# Editing a minibinder against a Marinobacter porin domain

The target was a porin domain-containing protein from Marinobacter, and the binder was an 83-residue minibinder.

Target sequence: MSFASAALIQEVGYDTGVKDDSAIGYAIFGAAKFQATDALSIQGNVNYTDGANGYLWRSGTNYYGEDAYVNGDSVETIVGYSANLGATIKIGPGSLSAVYGMATMDWDDAAADGLSVGDKHERNTNAFLTYKWVPVKSVTLGVEYGRYEVKKVDGDEGDANRLMFAAQYNF

Starting binder: GTLMIMIETWYFDDYTITRVTVHDEDEGKTSILTLQSEDIEDVDVEFDKDDDGDLVISVTITASDGSSASMTFFVKADADEFL

A model of the two together, with the target as the first chain:
Amino acid sequence: MSFASAALIQEVGYDTGVKDDSAIGYAIFGAAKFQATDALSIQGNVNYTDGANGYLWRSGTNYYGEDAYVNGDSVETIVGYSANLGATIKIGPGSLSAVYGMATMDWDDAAADGLSVGDKHERNTNAFLTYKWVPVKSVTLGVEYGRYEVKKVDGDEGDANRLMFAAQYNF
Amino acid sequence: GTLMIMIETWYFDDYTITRVTVHDEDEGKTSILTLQSEDIEDVDVEFDKDDDGDLVISVTITASDGSSASMTFFVKADADEFL
Repeated sequence: MSFASAALIQEVGYDTGVKDDSAIGYAIFGAAKFQATDALSIQGNVNYTDGANGYLWRSGTNYYGEDAYVNGDSVETIVGYSANLGATIKIGPGSLSAVYGMATMDWDDAAADGLSVGDKHERNTNAFLTYKWVPVKSVTLGVEYGRYEVKKVDGDEGDANRLMFAAQYNF
Repeated sequence: GTLMIMIETWYFDDYTITRVTVHDEDEGKTSILTLQSEDIEDVDVEFDKDDDGDLVISVTITASDGSSASMTFFVKADADEFL
């Protein structure tokens, strides 16, 4: 079984030329991979963030994880967390992977401070089914189905289904 | 170097969007074409070899108004280490 961890620190702030403020954001990451058989692996990761929500799983792809808000003149950071779990199995000339995961942001402090947060993204949930293979040296092909769900703080929900074909050539 | 071609079809409640992305790592260039899927009549992707044995990848998109766009990528079979 393999394990990985990482952490980062960043500064989050604003500057209008008249007023400014900043705060410290951070993220803590943990991942594991288990080779259950020669053909089957299981993997997952978790991320805990405070003022670093760009690092939540799939932030910037189908939603944006905001780092902070302004309360009066002060920058206040937003807590988030994400987790995903997947499995990959060798089938035929390639591999089939299934992944499920979520990311969430805690808007409670912002709401208590008087911000209108109902339209903010609270939870992003994704599922993927991917088949990849290498028909010839240096060419990787892939087909993927993705399900995307976003829930707002007010309970409003959106979803999409995505079908993707990809080809990559390394030279 | 890396060349990537990605074709996505996104299914929403009221509409469908197709997006074609081509990323060329060596030039640091990404080209993106996004259309409502009902405006697309055909998407064709071919892998072939030219007379010198070099790999050729062609992507052709034909729109409902009869217009088309195609992109052709030539990959040299340079140095035996690549193949």

The site examined here lay in the target's β-strands and comprised Y148 and the C-terminal stretch from D159 to F171. Residues numbered 83 or below belong to the binder, and all higher numbers to the target.

All structures and binding effects described here were predicted, not measured. Each candidate was made from the best design so far, called the parent sequence, and compared with it.

## Candidate 1: L83I

L83, the binder's last residue, had no assignable contacts because the starting design could not be placed reliably on the target. Versus the parent sequence, L83I was predicted to bind about equally well. The placement remained uncertain, and the edit was dropped.

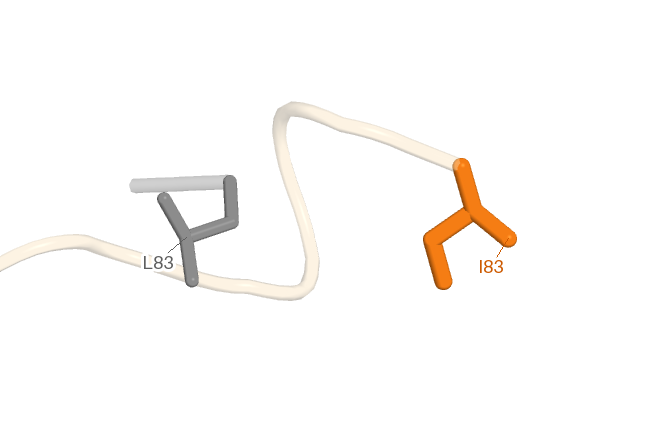
L83I, with the old binder overlaid on the new pose and no target residue near enough to draw; close-ups show old side chains in gray, new ones in orange and target residues in blue. Throughout, dashed lines are the polar contacts of just the one model drawn; some don't hold up in repeat predictions, and the text doesn't count them.

## Candidate 2: I7L

I7, in the binder's first strand, likewise had no defined partner. Per the model, I7L probably left affinity unchanged. Swapping these similar hydrophobic residues produced no dependable pose, and I7 stayed.

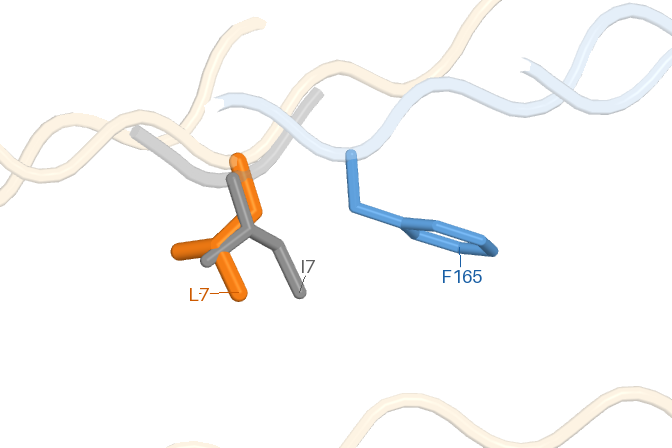
I7L beside target F165.

## Candidate 3: T2E and I5M

T2 and I5 also lay in the first strand, without established contacts. With T2E and I5M, the binder was predicted to bind far more avidly, and this became the parent sequence.

A defined complex emerged, with the first strand running along the target's last. E2 rested against target Q168 and hydrogen-bonded to it, while M5 paired with A167 through the backbone. Glutamate's reach and ability to accept hydrogen bonds may have fixed the alignment, but this candidate could not separate the edits.

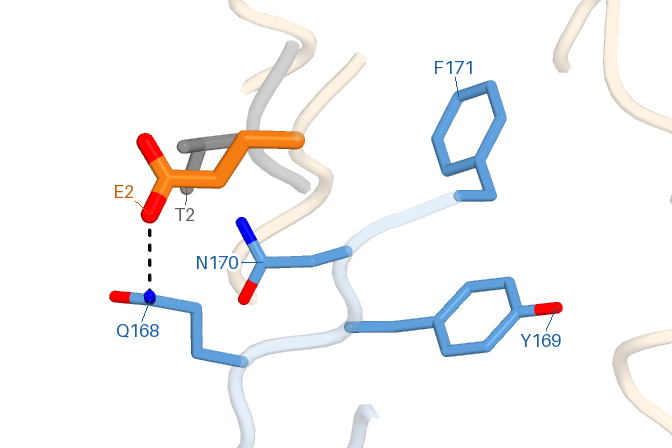
T2E with target Q168, Y169, N170 and F171.

## Candidate 4: E2Q and M5A

E2 hydrogen-bonded to target Q168, and M5 to the backbone of A167. Set against the parent sequence, the E2Q and M5A variant was far inferior in predicted binding and was rejected. It had no reliable pose. Removing the charge, shrinking a hydrophobic side chain, or both could have been responsible.

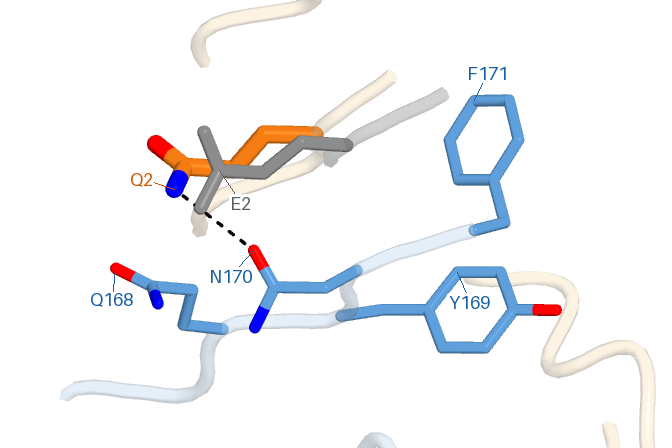
E2Q with target Q168 through F171.

## Candidate 5: L3W and E8F

L3 paired with the backbone of target Y169, while E8 lay against M164 and formed a salt bridge with R162. L3W and E8F together yielded a far looser binder in the model and were discarded. The complex was no longer well defined. Phenylalanine could not replace the salt bridge, and tryptophan may have been too bulky.

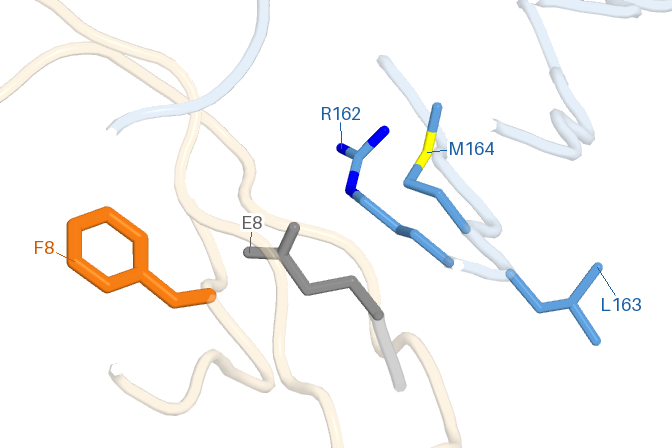
E8F, overlaid on the parent's pose, with target R162, L163 and M164.

## Candidate 6: T9E and A77W

T9 shared a backbone hydrogen bond with target L163, and the loop residue A77 sat against F171. Versus the parent sequence, T9E with A77W was predicted to bind far worse, so neither was kept.

E9 retained the backbone bond, but W77 only grazed Y169, and binder F82 lost its contact with Y169. New contacts from M6, W10 and Y11 did not compensate. Either a charge beside hydrophobic L163 or crowding in the loop could explain the loss.

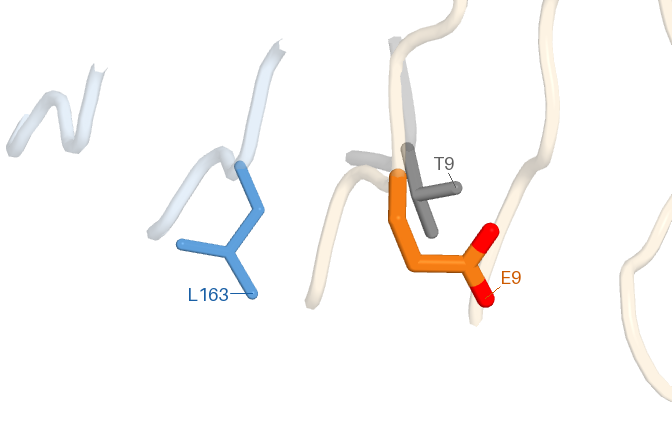
T9E beside target L163.

## Candidate 7: L3K

L3 hydrogen-bonded to the backbone of target Y169. Per the model, L3K probably lowered affinity sharply, and it was rejected. No trustworthy pose remained. Lysine offers the same backbone groups, so the likely problem was its charge near the aromatic Y169 and F171.

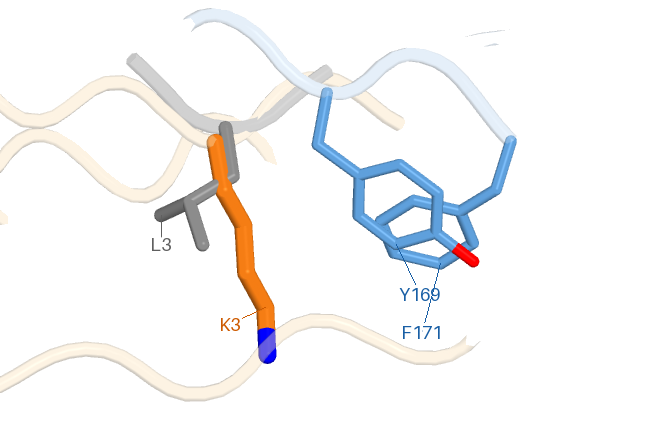
L3K with target Y169 and F171.

## Candidate 8: G1A and E2L

G1 paired with the backbone of target F171, next to the bond between E2 and Q168. With G1A and E2L, the binder was expected to bind far less avidly, and the parent sequence stood. The model could not settle on a pose. Leucine's side chain cannot hydrogen-bond to Q168, although the loss of glycine's flexibility may also have mattered.

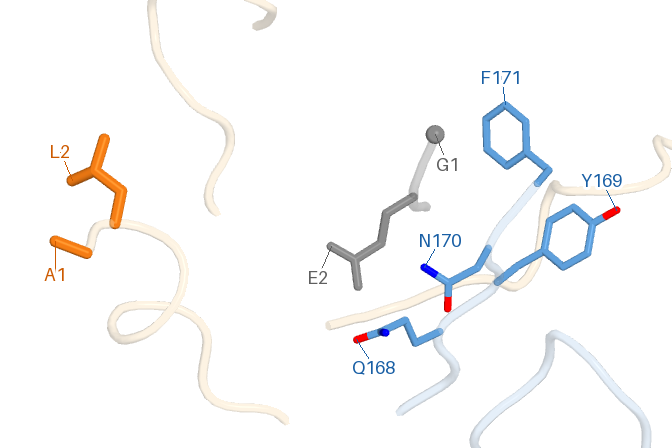
G1A and E2L, overlaid on the parent's pose, with target Q168 through F171.

## Candidate 9: E81A

E81, in the binder's C-terminal loop, made only slight contact with target Y169. Set against the parent sequence, E81A showed inferior predicted binding and was dropped. A81 brushed V136, K137 and Y169, while binder M6 gained contact with A166 and W10 with A160. These contacts did not explain the decline.

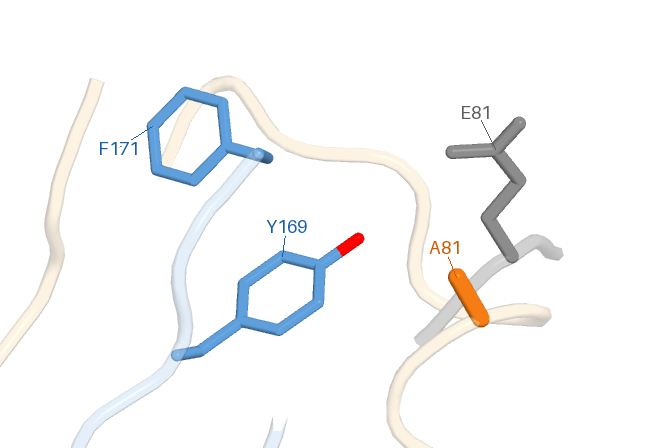
E81A with target Y169 and F171.

## Candidate 10: T9L

T9 was held to target L163 by a backbone hydrogen bond. T9L yielded a tighter binder in the prediction and became the parent sequence. L9 kept that bond, and neighboring W10 gained contact with A160. A nonpolar side chain probably suited the surroundings of L163 better than threonine's hydroxyl did.

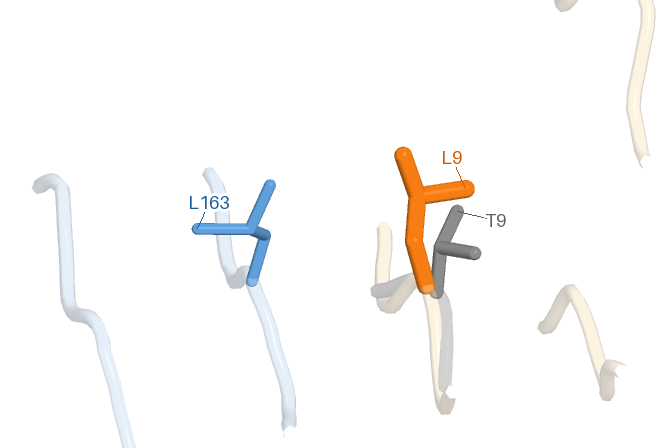
T9L beside target L163.

## Candidate 11: E8I and E81V

E8 touched target M164 and formed the salt bridge with R162; in this parent sequence, E81 hydrogen-bonded to Y169. With both E8I and E81V, the binder was predicted to bind far worse, and the pair was rejected. Its placement became uncertain. Neither new side chain could make the old polar interaction, but their separate costs were unknown.

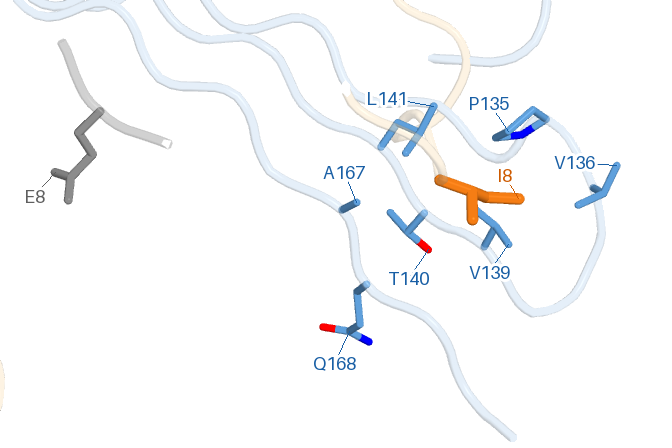
E8I, overlaid on the parent's pose, in a view including target V136, L141, A167 and Q168.

## Candidate 12: Y11A

Y11 ended the paired strand with a backbone hydrogen bond to target N161. Per the model, Y11A probably reduced affinity greatly, so tyrosine stayed.

A11 kept the backbone bond, yet the pose shifted, separating E2 from its hydrogen bond with Q168 and A77 from F171. The aromatic ring may have steadied the strand, thereby supporting distant contacts.

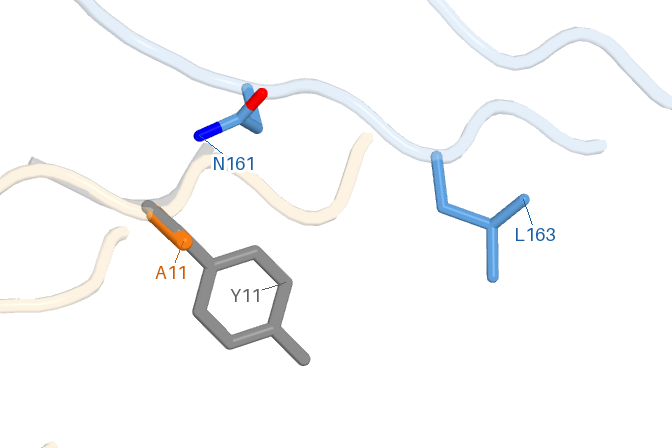
Y11A with target N161 and L163.

## Candidate 13: W10F and F82Y

W10 lay across target Y148, A160 and R162, while the loop residue F82 nestled against Y169 and F171. With W10F and F82Y, the modelled binder bound far less avidly, and both were discarded.

F10 retained only R162, and Y82 merely skimmed K137. A77 lost F171, although M6 gained A166 and D26 gained F171. The smaller ring probably covered too little surface, and the added hydroxyl may have disturbed the aromatic cluster; neither edit was tested alone.

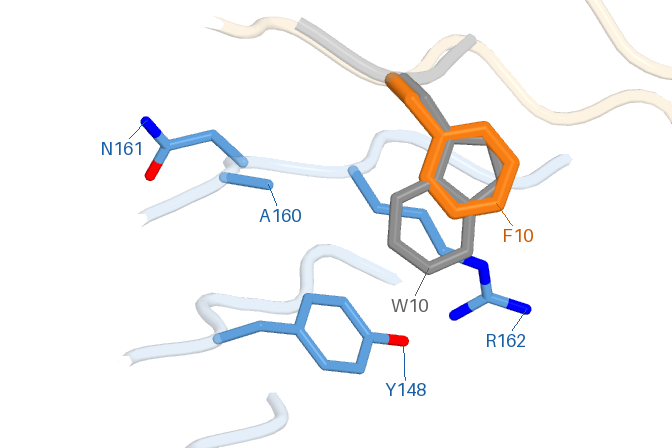
W10F with target Y148, A160, N161 and R162.

## Candidate 14: M5I

M5 paired with the backbone of target A167. Set against the parent sequence, M5I was superior in predicted binding and was carried forward. I5 kept the pairing, and M6 gained contact with A166. Isoleucine's β-branching favors strands and may have firmed this one.

Because the edit restored the starting residue, it also suggested that T2E had driven the gain in candidate 3.

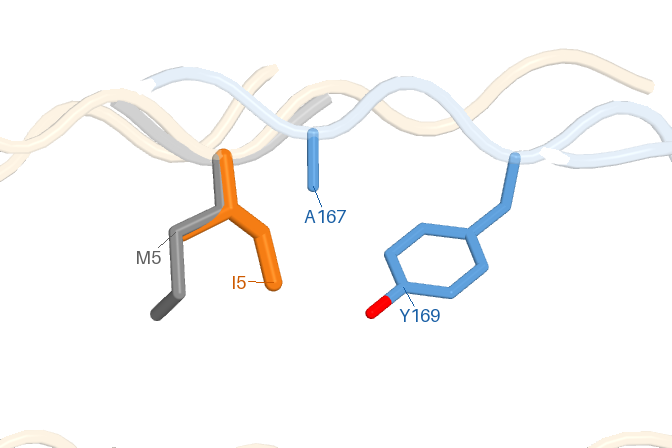
M5I with target A167 and Y169.

## Candidate 15: L9E

L9 hydrogen-bonded to the backbone of target L163. L9E yielded a far looser binder in the model and was rejected. The backbone bond survived, pointing to the side chain: a carboxylate was probably unfavorable beside L163. This agreed with candidate 6, now without a second edit.

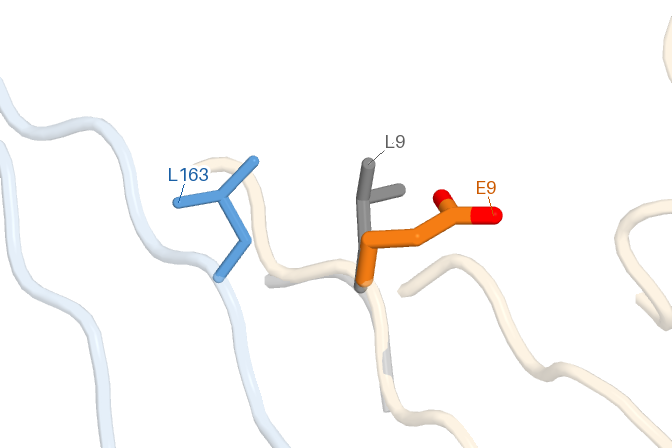
L9E beside target L163.

## Candidate 16: L9I

The parent sequence still had L9 paired with target L163. L9I was predicted to bind about equally well and was not adopted. I9 preserved the pairing, and L3 gained contact with F171. Position 9 apparently depended more on hydrophobicity than on exact shape.

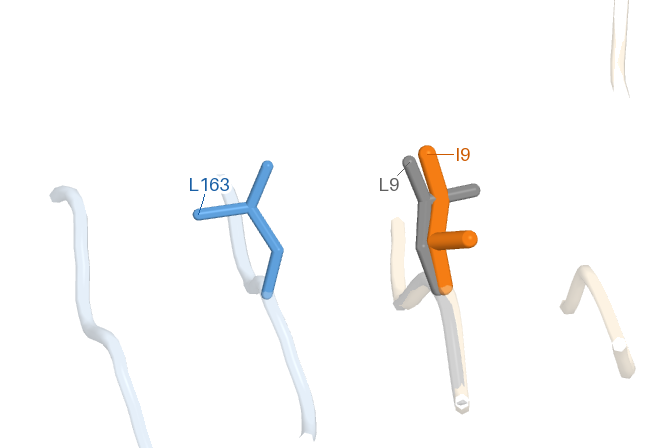
L9I beside target L163.

## Candidate 17: I7V

I7 formed a backbone hydrogen bond with target F165. Per the model, I7V probably did not alter affinity, and I7 was retained. V7 made the same bond and, being also hydrophobic and β-branched, seemed an adequate substitute.

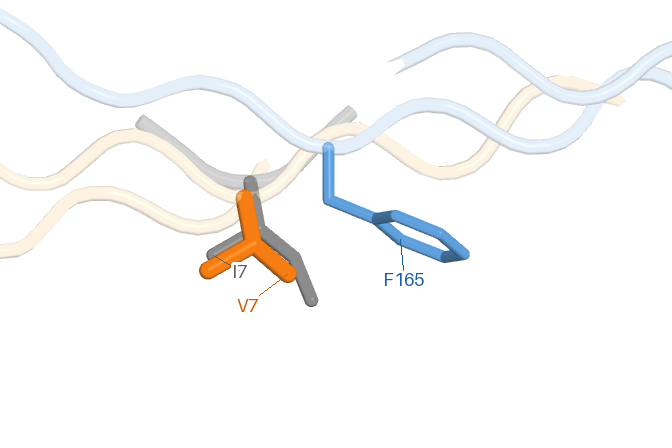
I7V beside target F165.

## The final design

The best design was candidate 14, which differed from the start only by T2E and T9L. It had a confidently modelled interface and far better predicted binding.

Final binder: GELMIMIELWYFDDYTITRVTVHDEDEGKTSILTLQSEDIEDVDVEFDKDDDGDLVISVTITASDGSSASMTFFVKADADEFL

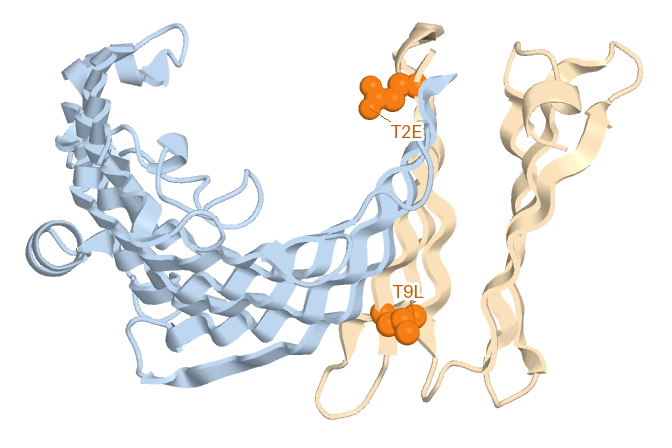
The final complex, with the target in pale blue, the binder in pale orange and side chains that differ from the start as orange spheres.

## What this target wants from a binder

The predictions favored a strand running antiparallel to the target's last strand. Binder G1, L3, I5, I7, L9 and Y11 paired through the backbone with target F171, Y169, A167, F165, L163 and N161, respectively. Their side chains mattered too: the model preferred leucine to lysine at 3, isoleucine to methionine at 5, leucine or isoleucine at 9, and tyrosine to alanine at 11. Position 7 accepted isoleucine or valine.

The intervening positions matched particular target side chains. The favored design placed glutamate at 2 for Q168, methionine at 6 against M164 and A166, glutamate at 8 for R162, and tryptophan at 10 across Y148, A160 and R162. Beyond the strand, F47, A77 and F82 gave nonpolar cover to Y169 and F171, and glutamate was preferred to alanine at 81.

The predictions argued most directly against lysine at 3, glutamate at 9 and alanine at 11. Replacing E2, E8, A77, W10 or F82 also fared poorly, although that evidence came only from paired edits.